Nanobody changes against an Enterococcus MqsR family toxin

The target was a type II toxin-antitoxin system MqsR family toxin from Enterococcus: MVNAKPIDKKKIVKTFLVQLKTEVRAGNFRVIKRKSESRDYLREFGWTPSNFFDFLCENLTYEDWLNGPVNDLNGTPGNIWEFGKHINGIEFYIKIKEYSGVKCLSFHEARKPCVYHLKGK

Starting nanobody, numbered sequentially along the chain: QVQLVQSGGGLVQAGGSLRLSCAASVRVFFLDSVGWYRQAPGKQRELVADITLNGKINYADSGKGRFTISRDNAKNTVYLQMNRLKPEDTAVYYCHALRGYRGTTEAWGQGTQVTVSS

The two are predicted to dock like this:
Amino acid sequence: MVNAKPIDKKKIVKTFLVQLKTEVRAGNFRVIKRKSESRDYLREFGWTPSNFFDFLCENLTYEDWLNGPVNDLNGTPGNIWEFGKHINGIEFYIKIKEYSGVKCLSFHEARKPCVYHLKGK
Amino acid sequence: QVQLVQSGGGLVQAGGSLRLSCAASVRVFFLDSVGWYRQAPGKQRELVADITLNGKINYADSGKGRFTISRDNAKNTVYLQMNRLKPEDTAVYYCHALRGYRGTTEAWGQGTQVTVSS
């Protein structure tokens, strides 16, 4: 079997982004509130979870992909996807779990520059 | 709820300059838009300048080239620098902000009179 090439990963990411839109339209989304000493960026923007996922559906492209799909390290079912996105000049890190819907596990300023493996391809 | 407190304004001769300030109760960086409107007597309130979430700056034609909008995120403040003022610029100036995705929540400052004498 030929190993995945950059174009194959592009298709995999695009397929996920279509599924993301499908799940969001069906109402199958949540934002997991951390126990939280972290800043709550949804609160700072004044966004509801629905607003956040609408933002992702309207603005994420495959070029924003950082990593995934990978298994959840805690052993639970589902796939982990990671994206980066600049919003008003601030780079954000976004972690989504895909399992019977979509969950945002992380949304915060990137702690180090994100590496966008598919940008320009 | 976003609160906007304005300062600056007053009486100035034509050709003069004024700087308006607007302090916000939240970080201006996270607002969907923030900017300035003005309303002259008997006229509708009109956009002067704003900065949107993606950092785009918009200027109304009436002040383009003379007015500069800026923000200072550390001070949570938005400024309107107005140069080469004309009597036609006489109005009450309002700071305006939108918060929430696609600007679902709106806030206005208290208003500041700018009067430009000939």

All structures and effects on binding were computed predictions, and none was measured.

Step 1. Changing the nanobody's F to L at position 30 (CDR1) and R to N at position 99 (CDR3) ranked far worse than the parent sequence. F30 had rested against target Y41, E44 and F45, and R99 had hydrogen-bonded to the target's R43 backbone. The variant could not be placed reliably, so either change or both may have been responsible.

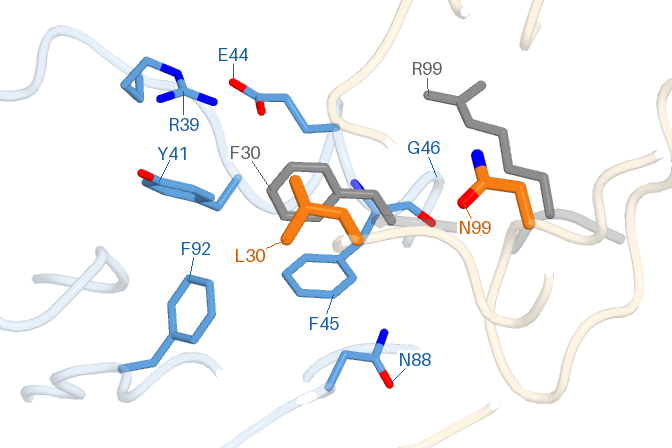
F to L at 30 and R to N at 99 near target Y41, E44 and F45, with old side chains gray, new ones orange and target residues blue. Here and below, any dashes link polar atoms that lie close in one sampled model; some don't hold up in repeat predictions, and the text doesn't count them.

Step 2. Three CDR3 changes, G to L at position 100, Y to D at 101 and R to K at 102, underperformed badly in silico. G100 had formed a backbone-to-backbone hydrogen bond with target F45. Y101 had lain against target W47, N51, D54, F55 and E58, hydrogen-bonding to E58, which also formed a salt bridge with binder R102. No dependable pose emerged. An aspartate might have been repelled by that acidic patch, but it was not tested alone.

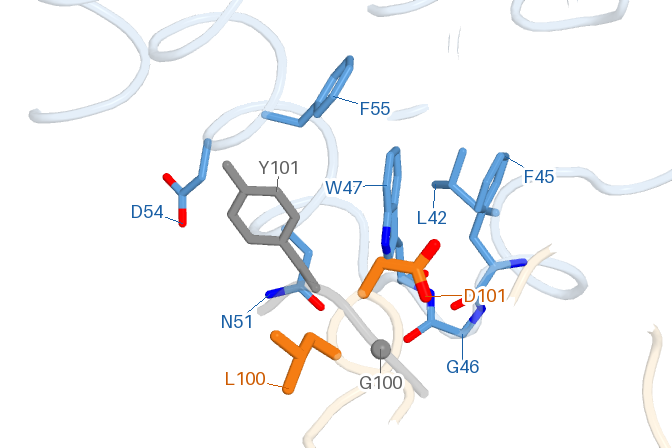
Y to D at 101 and G to L at 100, overlaid on the parent pose near target F45, W47 and D54.

Step 3. Y to F at position 101 ranked about level with the parent sequence. The ring still met target W47, N51, D54 and F55 but lost E58, suggesting that the hydroxyl was dispensable. Elsewhere, binder R27 gained a salt bridge to target E109, and binder F30 reached target I90 and F92. The parent was kept.

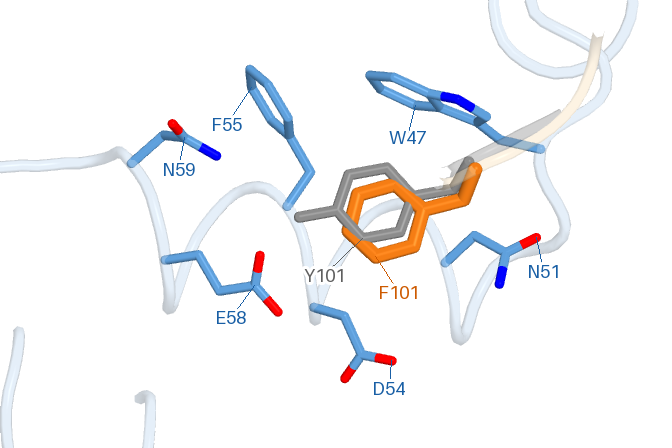
Y to F at 101 beside target W47, F55 and E58.

Step 4. With Y to N at position 101, the design ranked far worse and had no credible pose. Read alongside step 3, this pointed to the ring as the important feature: a small polar amide probably could not cover target W47 and F55.

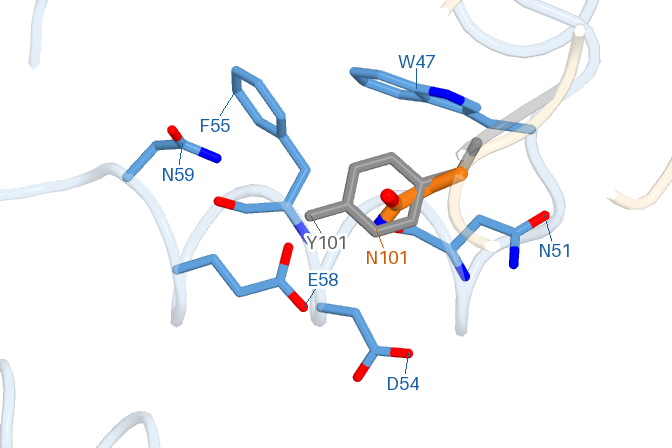
Y to N at 101 beside target W47, N51 and F55.

Step 5. G to V at position 100 plus Y to A at 101 underperformed by a wide margin, leaving the binding mode unresolved. Alanine removed the ring, while branched valine might have crowded the backbone's approach to target F45. The two effects could not be separated.

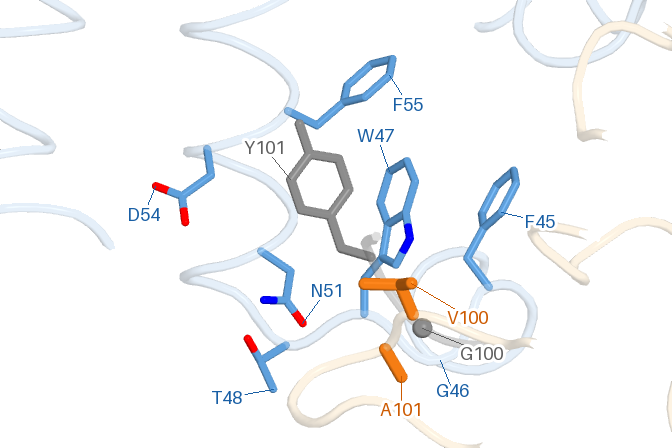
Y to A at 101 and G to V at 100, overlaid on the parent pose near target F45, G46 and W47.

Step 6. L to D at position 53, in CDR2, ranked much worse. The leucine had leaned on target I87, and the variant found no reliable placement. Putting a charge against that nonpolar surface probably cost hydration without supplying a partner.

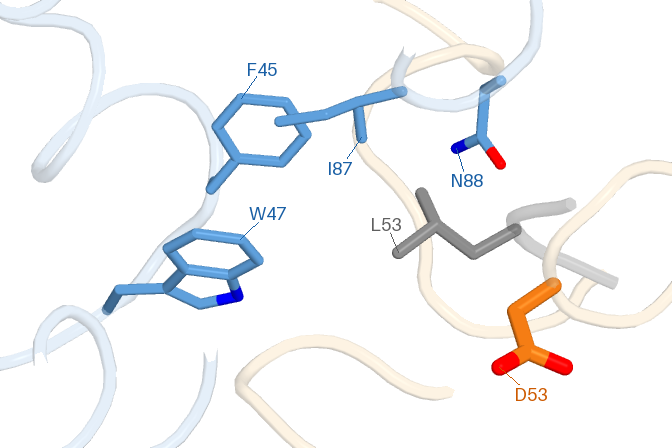
L to D at 53 near target F45, W47 and I87.

Step 7. The combination of F to D at position 30, G to Q at 55 (CDR2) and Y to Q at 101 fared far worse in the ranking. It gave up aromatic packing at both 30 and 101 and altered a glycine whose backbone had hydrogen-bonded to target N88. The pose was uncertain, and the ring loss at 101 might have sufficed to explain it.

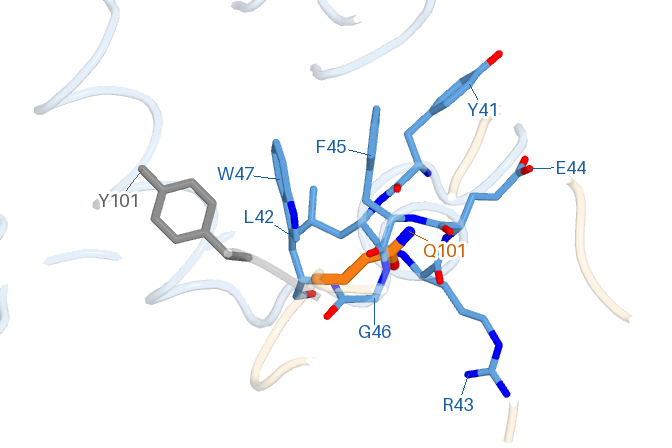
Y to Q at 101, overlaid on the parent pose near target E44, F45 and W47.

Step 8. R to Q at position 27 (CDR1) with F to W at 30 left the ranking essentially unchanged. Glutamine removed a positive charge near target R39 and only grazed R39 and E44. Tryptophan kept the phenylalanine's contacts, extended to target I90 and F92, and hydrogen-bonded to E44, while binder Y101 gained a hydrogen bond to target N59. The extra contacts brought no predicted advantage, so the parent stayed.

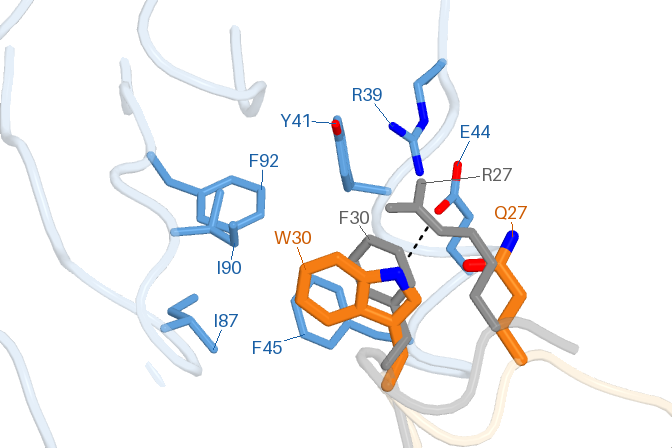
F to W at 30 and R to Q at 27 near target R39, E44, I90 and F92.

Step 9. T to W at position 52, in CDR2, made no appreciable difference to the ranking and was not adopted. Both residues merely brushed target N88, so the larger ring apparently had little to engage. Binder G55 lost its backbone hydrogen bond to N88 without an evident net penalty.

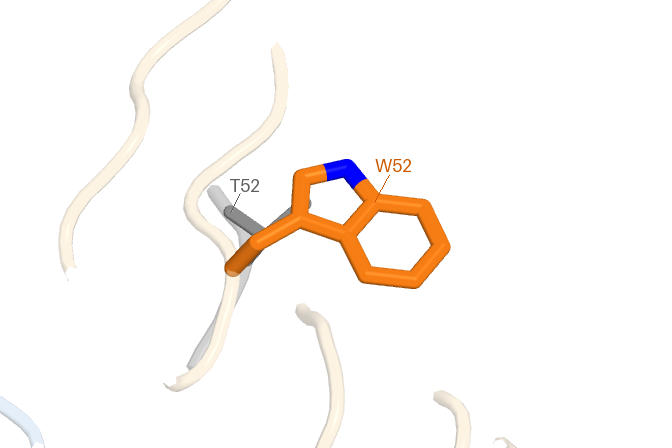
T to W at 52, with no target residue close enough to draw.

Step 10. R to D at position 27, F to Y at 30 and G to N at 100 together underperformed heavily, with no trustworthy pose. Aspartate might have suited nearby target R39, and tyrosine preserved a ring. That cast suspicion on replacing the glycine bonded to target F45, though the evidence was indirect.

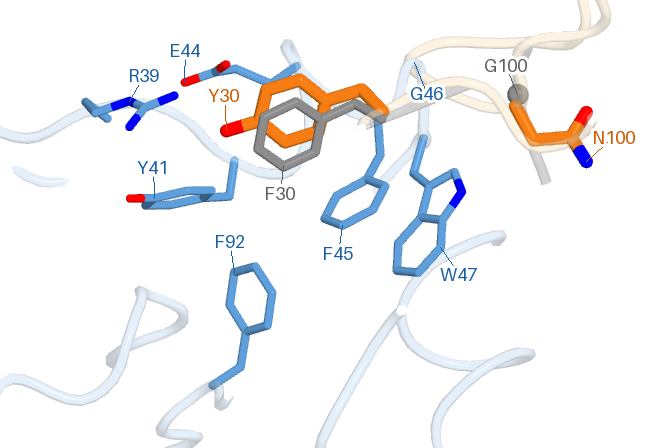
F to Y at 30 and G to N at 100, overlaid on the parent pose near target Y41, F45 and G46.

Step 11. Changing R to A at position 27, N to S at 54 (CDR2) and Y to K at 101 ranked far worse. Binder N54 had only skimmed target N88. Lysine could in principle have paired with target D54 or E58, but no convincing complex formed, consistent with a need for the ring at 101.

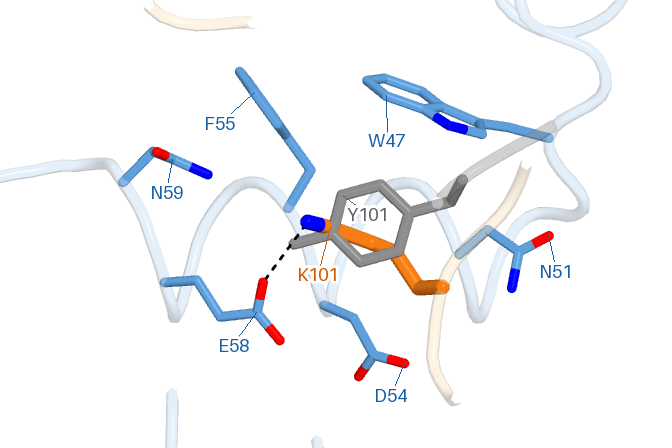
Y to K at 101 near target W47, D54 and E58.

Step 12. N to Q at position 54 performed on a par with the parent sequence in silico. The longer amide had no persistent target contact, and binder G55 lost its bond to target N88, while binder F30 picked up target I90. The asparagine had apparently contributed little, and the parent remained.

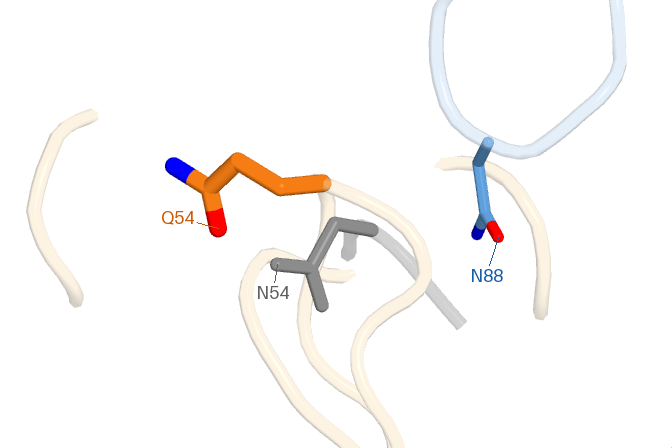
N to Q at 54 near target N88.

Step 13. F to V at position 30 with L to M at 53 outperformed the parent sequence in silico and replaced it. Valine kept target E44 and F45 but gave up Y41, which binder F29 now contacted. Methionine only lightly touched target W47, I87 and N88. Binder R27 gained packing against target R39 and a salt bridge to E109, while binder G55 lost its bond to target N88. CDR1 may have settled better around the smaller residue, but neither change was isolated.

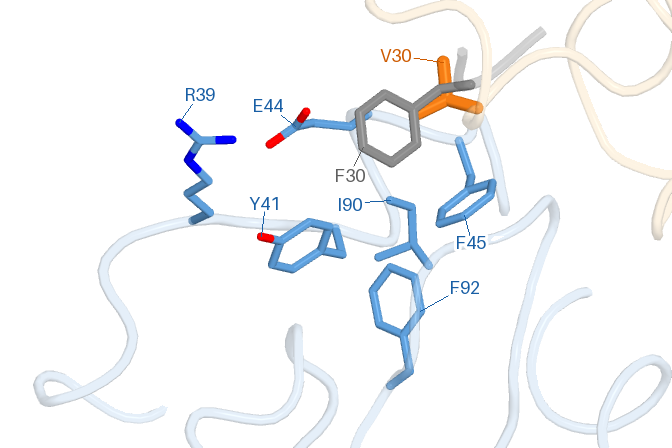
F to V at 30 near target Y41, E44 and F45.

Step 14. G to D at position 55 ranked better and was carried forward. The glycine had only grazed target N88, and the aspartate did little more, brushing N88 and G89. Binder framework residue R71 gained a hydrogen bond to the N88 backbone, so the benefit may have been indirect.

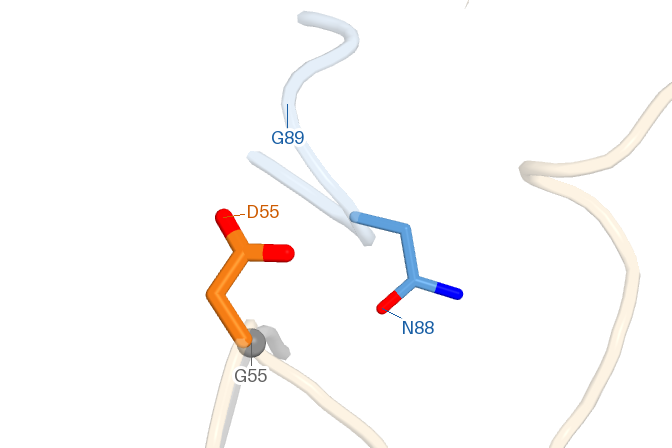
G to D at 55 beside target N88 and G89.

Step 15. R to S at position 27 with Y to N at 101 ranked far below the parent sequence and gave no reliable pose. R27 had by then formed salt bridges with target E44 and E109, and Y101 had covered target W47 and F55, hydrogen-bonding to E58 and the F55 backbone. Step 4 suggested that the asparagine alone could account for the drop.

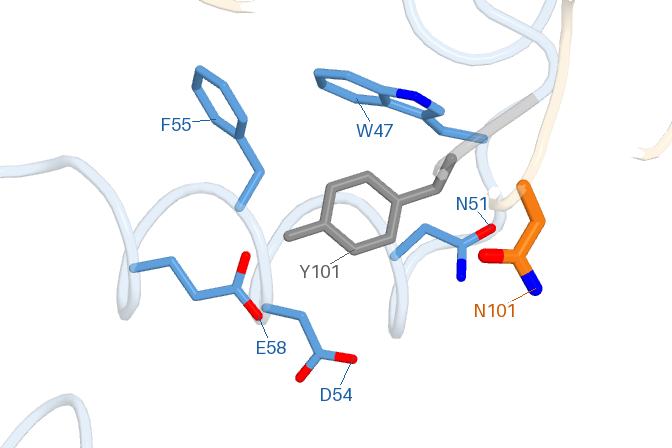
Y to N at 101 near target W47, D54 and F55.

Step 16. N to L at position 54, R to W at 99 and Y to F at 101 ranked better together and gave the new parent sequence. Leucine kept the position's backbone hydrogen bond to target N88 and added packing against F55, N59 and I87. Tryptophan lost arginine's bond to the target R43 backbone, kept the one to the E44 backbone, and lay across E44, F45 and G46. F101 retained the ring contacts without tyrosine's hydrogen bonds. Binder D55 also settled against target N88, while binder F29 left target F92. Since F101 had been neutral earlier, the added packing at 54, 99 or both was the likelier cause.

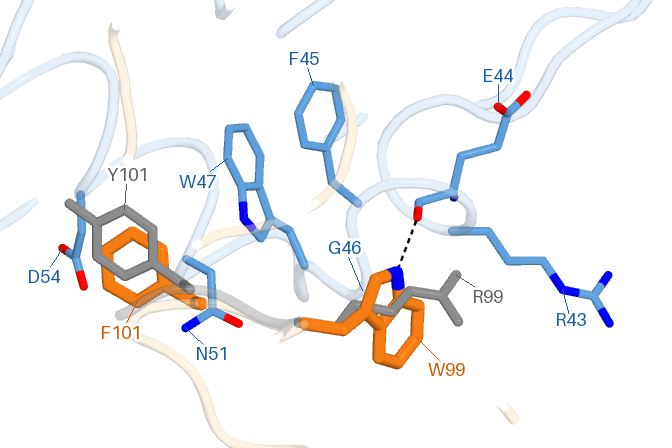
Y to F at 101 and R to W at 99 near target E44, F45, G46 and W47.

Step 17. W to F at position 99 underperformed the parent sequence in silico. Phenylalanine still met target F45 and G46 but lost both packing and hydrogen bonding with E44, and binder G100 lost its backbone bond to F45. Tryptophan's larger ring and NH donor probably helped seat the loop.

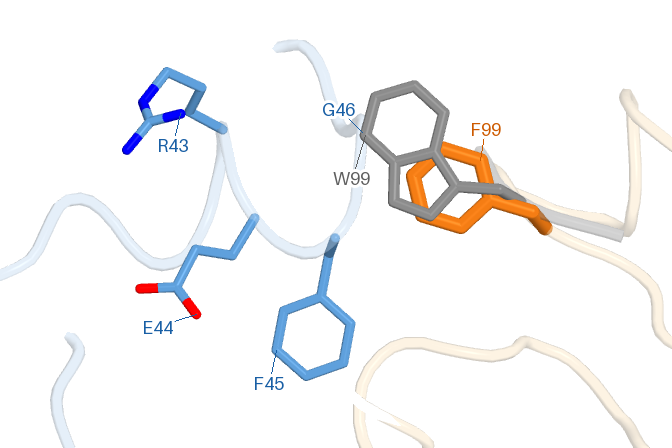
W to F at 99 beside target E44, F45 and G46.

Step 18. V to N at position 30, L to M at 54 and F to E at 101 ranked far worse, with the pose undetermined. All the replaced residues had packed against the target, at F45, I87 and W47 respectively, among others. Trading the ring at 101 for a negative charge near target D54 and E58 was the most plausible cause, though not an isolated one.

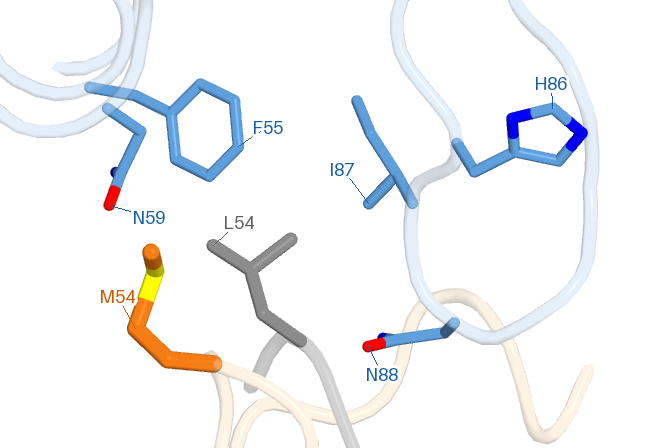
L to M at 54, overlaid on the parent pose near target F55, N59 and I87.

The best design came from step 16. It ranked far better than the start, had a confidently predicted interface, and carried V30, M53, L54, D55, W99 and F101: QVQLVQSGGGLVQAGGSLRLSCAASVRVFVLDSVGWYRQAPGKQRELVADITMLDKINYADSGKGRFTISRDNAKNTVYLQMNRLKPEDTAVYYCHALWGFRGTTEAWGQGTQVTVSS

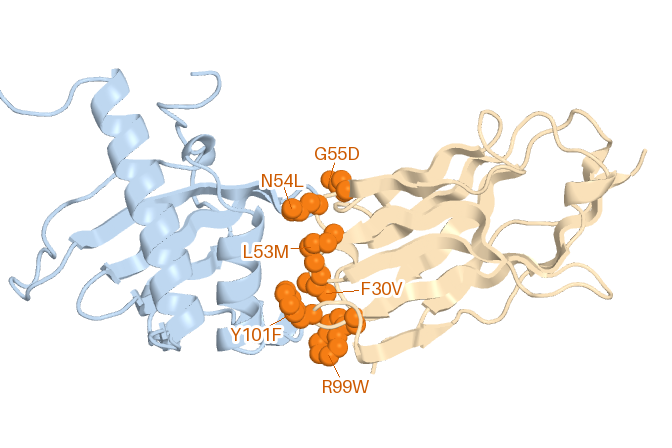
The final complex, with the target pale blue, the binder pale orange and side chains differing from the start as orange spheres.

The predictions favored an aromatic ring, F or Y, at binder position 101 against target W47 and F55, with neighboring R102 pairing with target E58. At 99 they preferred tryptophan to phenylalanine, apparently because it both covered target E44 to G46 and hydrogen-bonded to the backbone there. Glycine at 100, bonded to target F45, was the safest choice, although its replacements were only tried alongside other changes.

The rest of the modelled interface combined nonpolar packing with hydrogen bonds to target N88. Binder F29 and V30 covered target Y41, E44, F45 and I90, and position 30 did not need a ring. Binder M53 and L54 met target F55, with L54 also reaching I87. Target N88 bonded to binder F29, L54 and framework R71 and N73, and aspartate was favored over glycine next to it at binder position 55.

The predictions argued most clearly against losing the ring at 101 or placing an acidic residue at 53. Extra bulk at 52 and a longer amide at 54 offered no computed gain.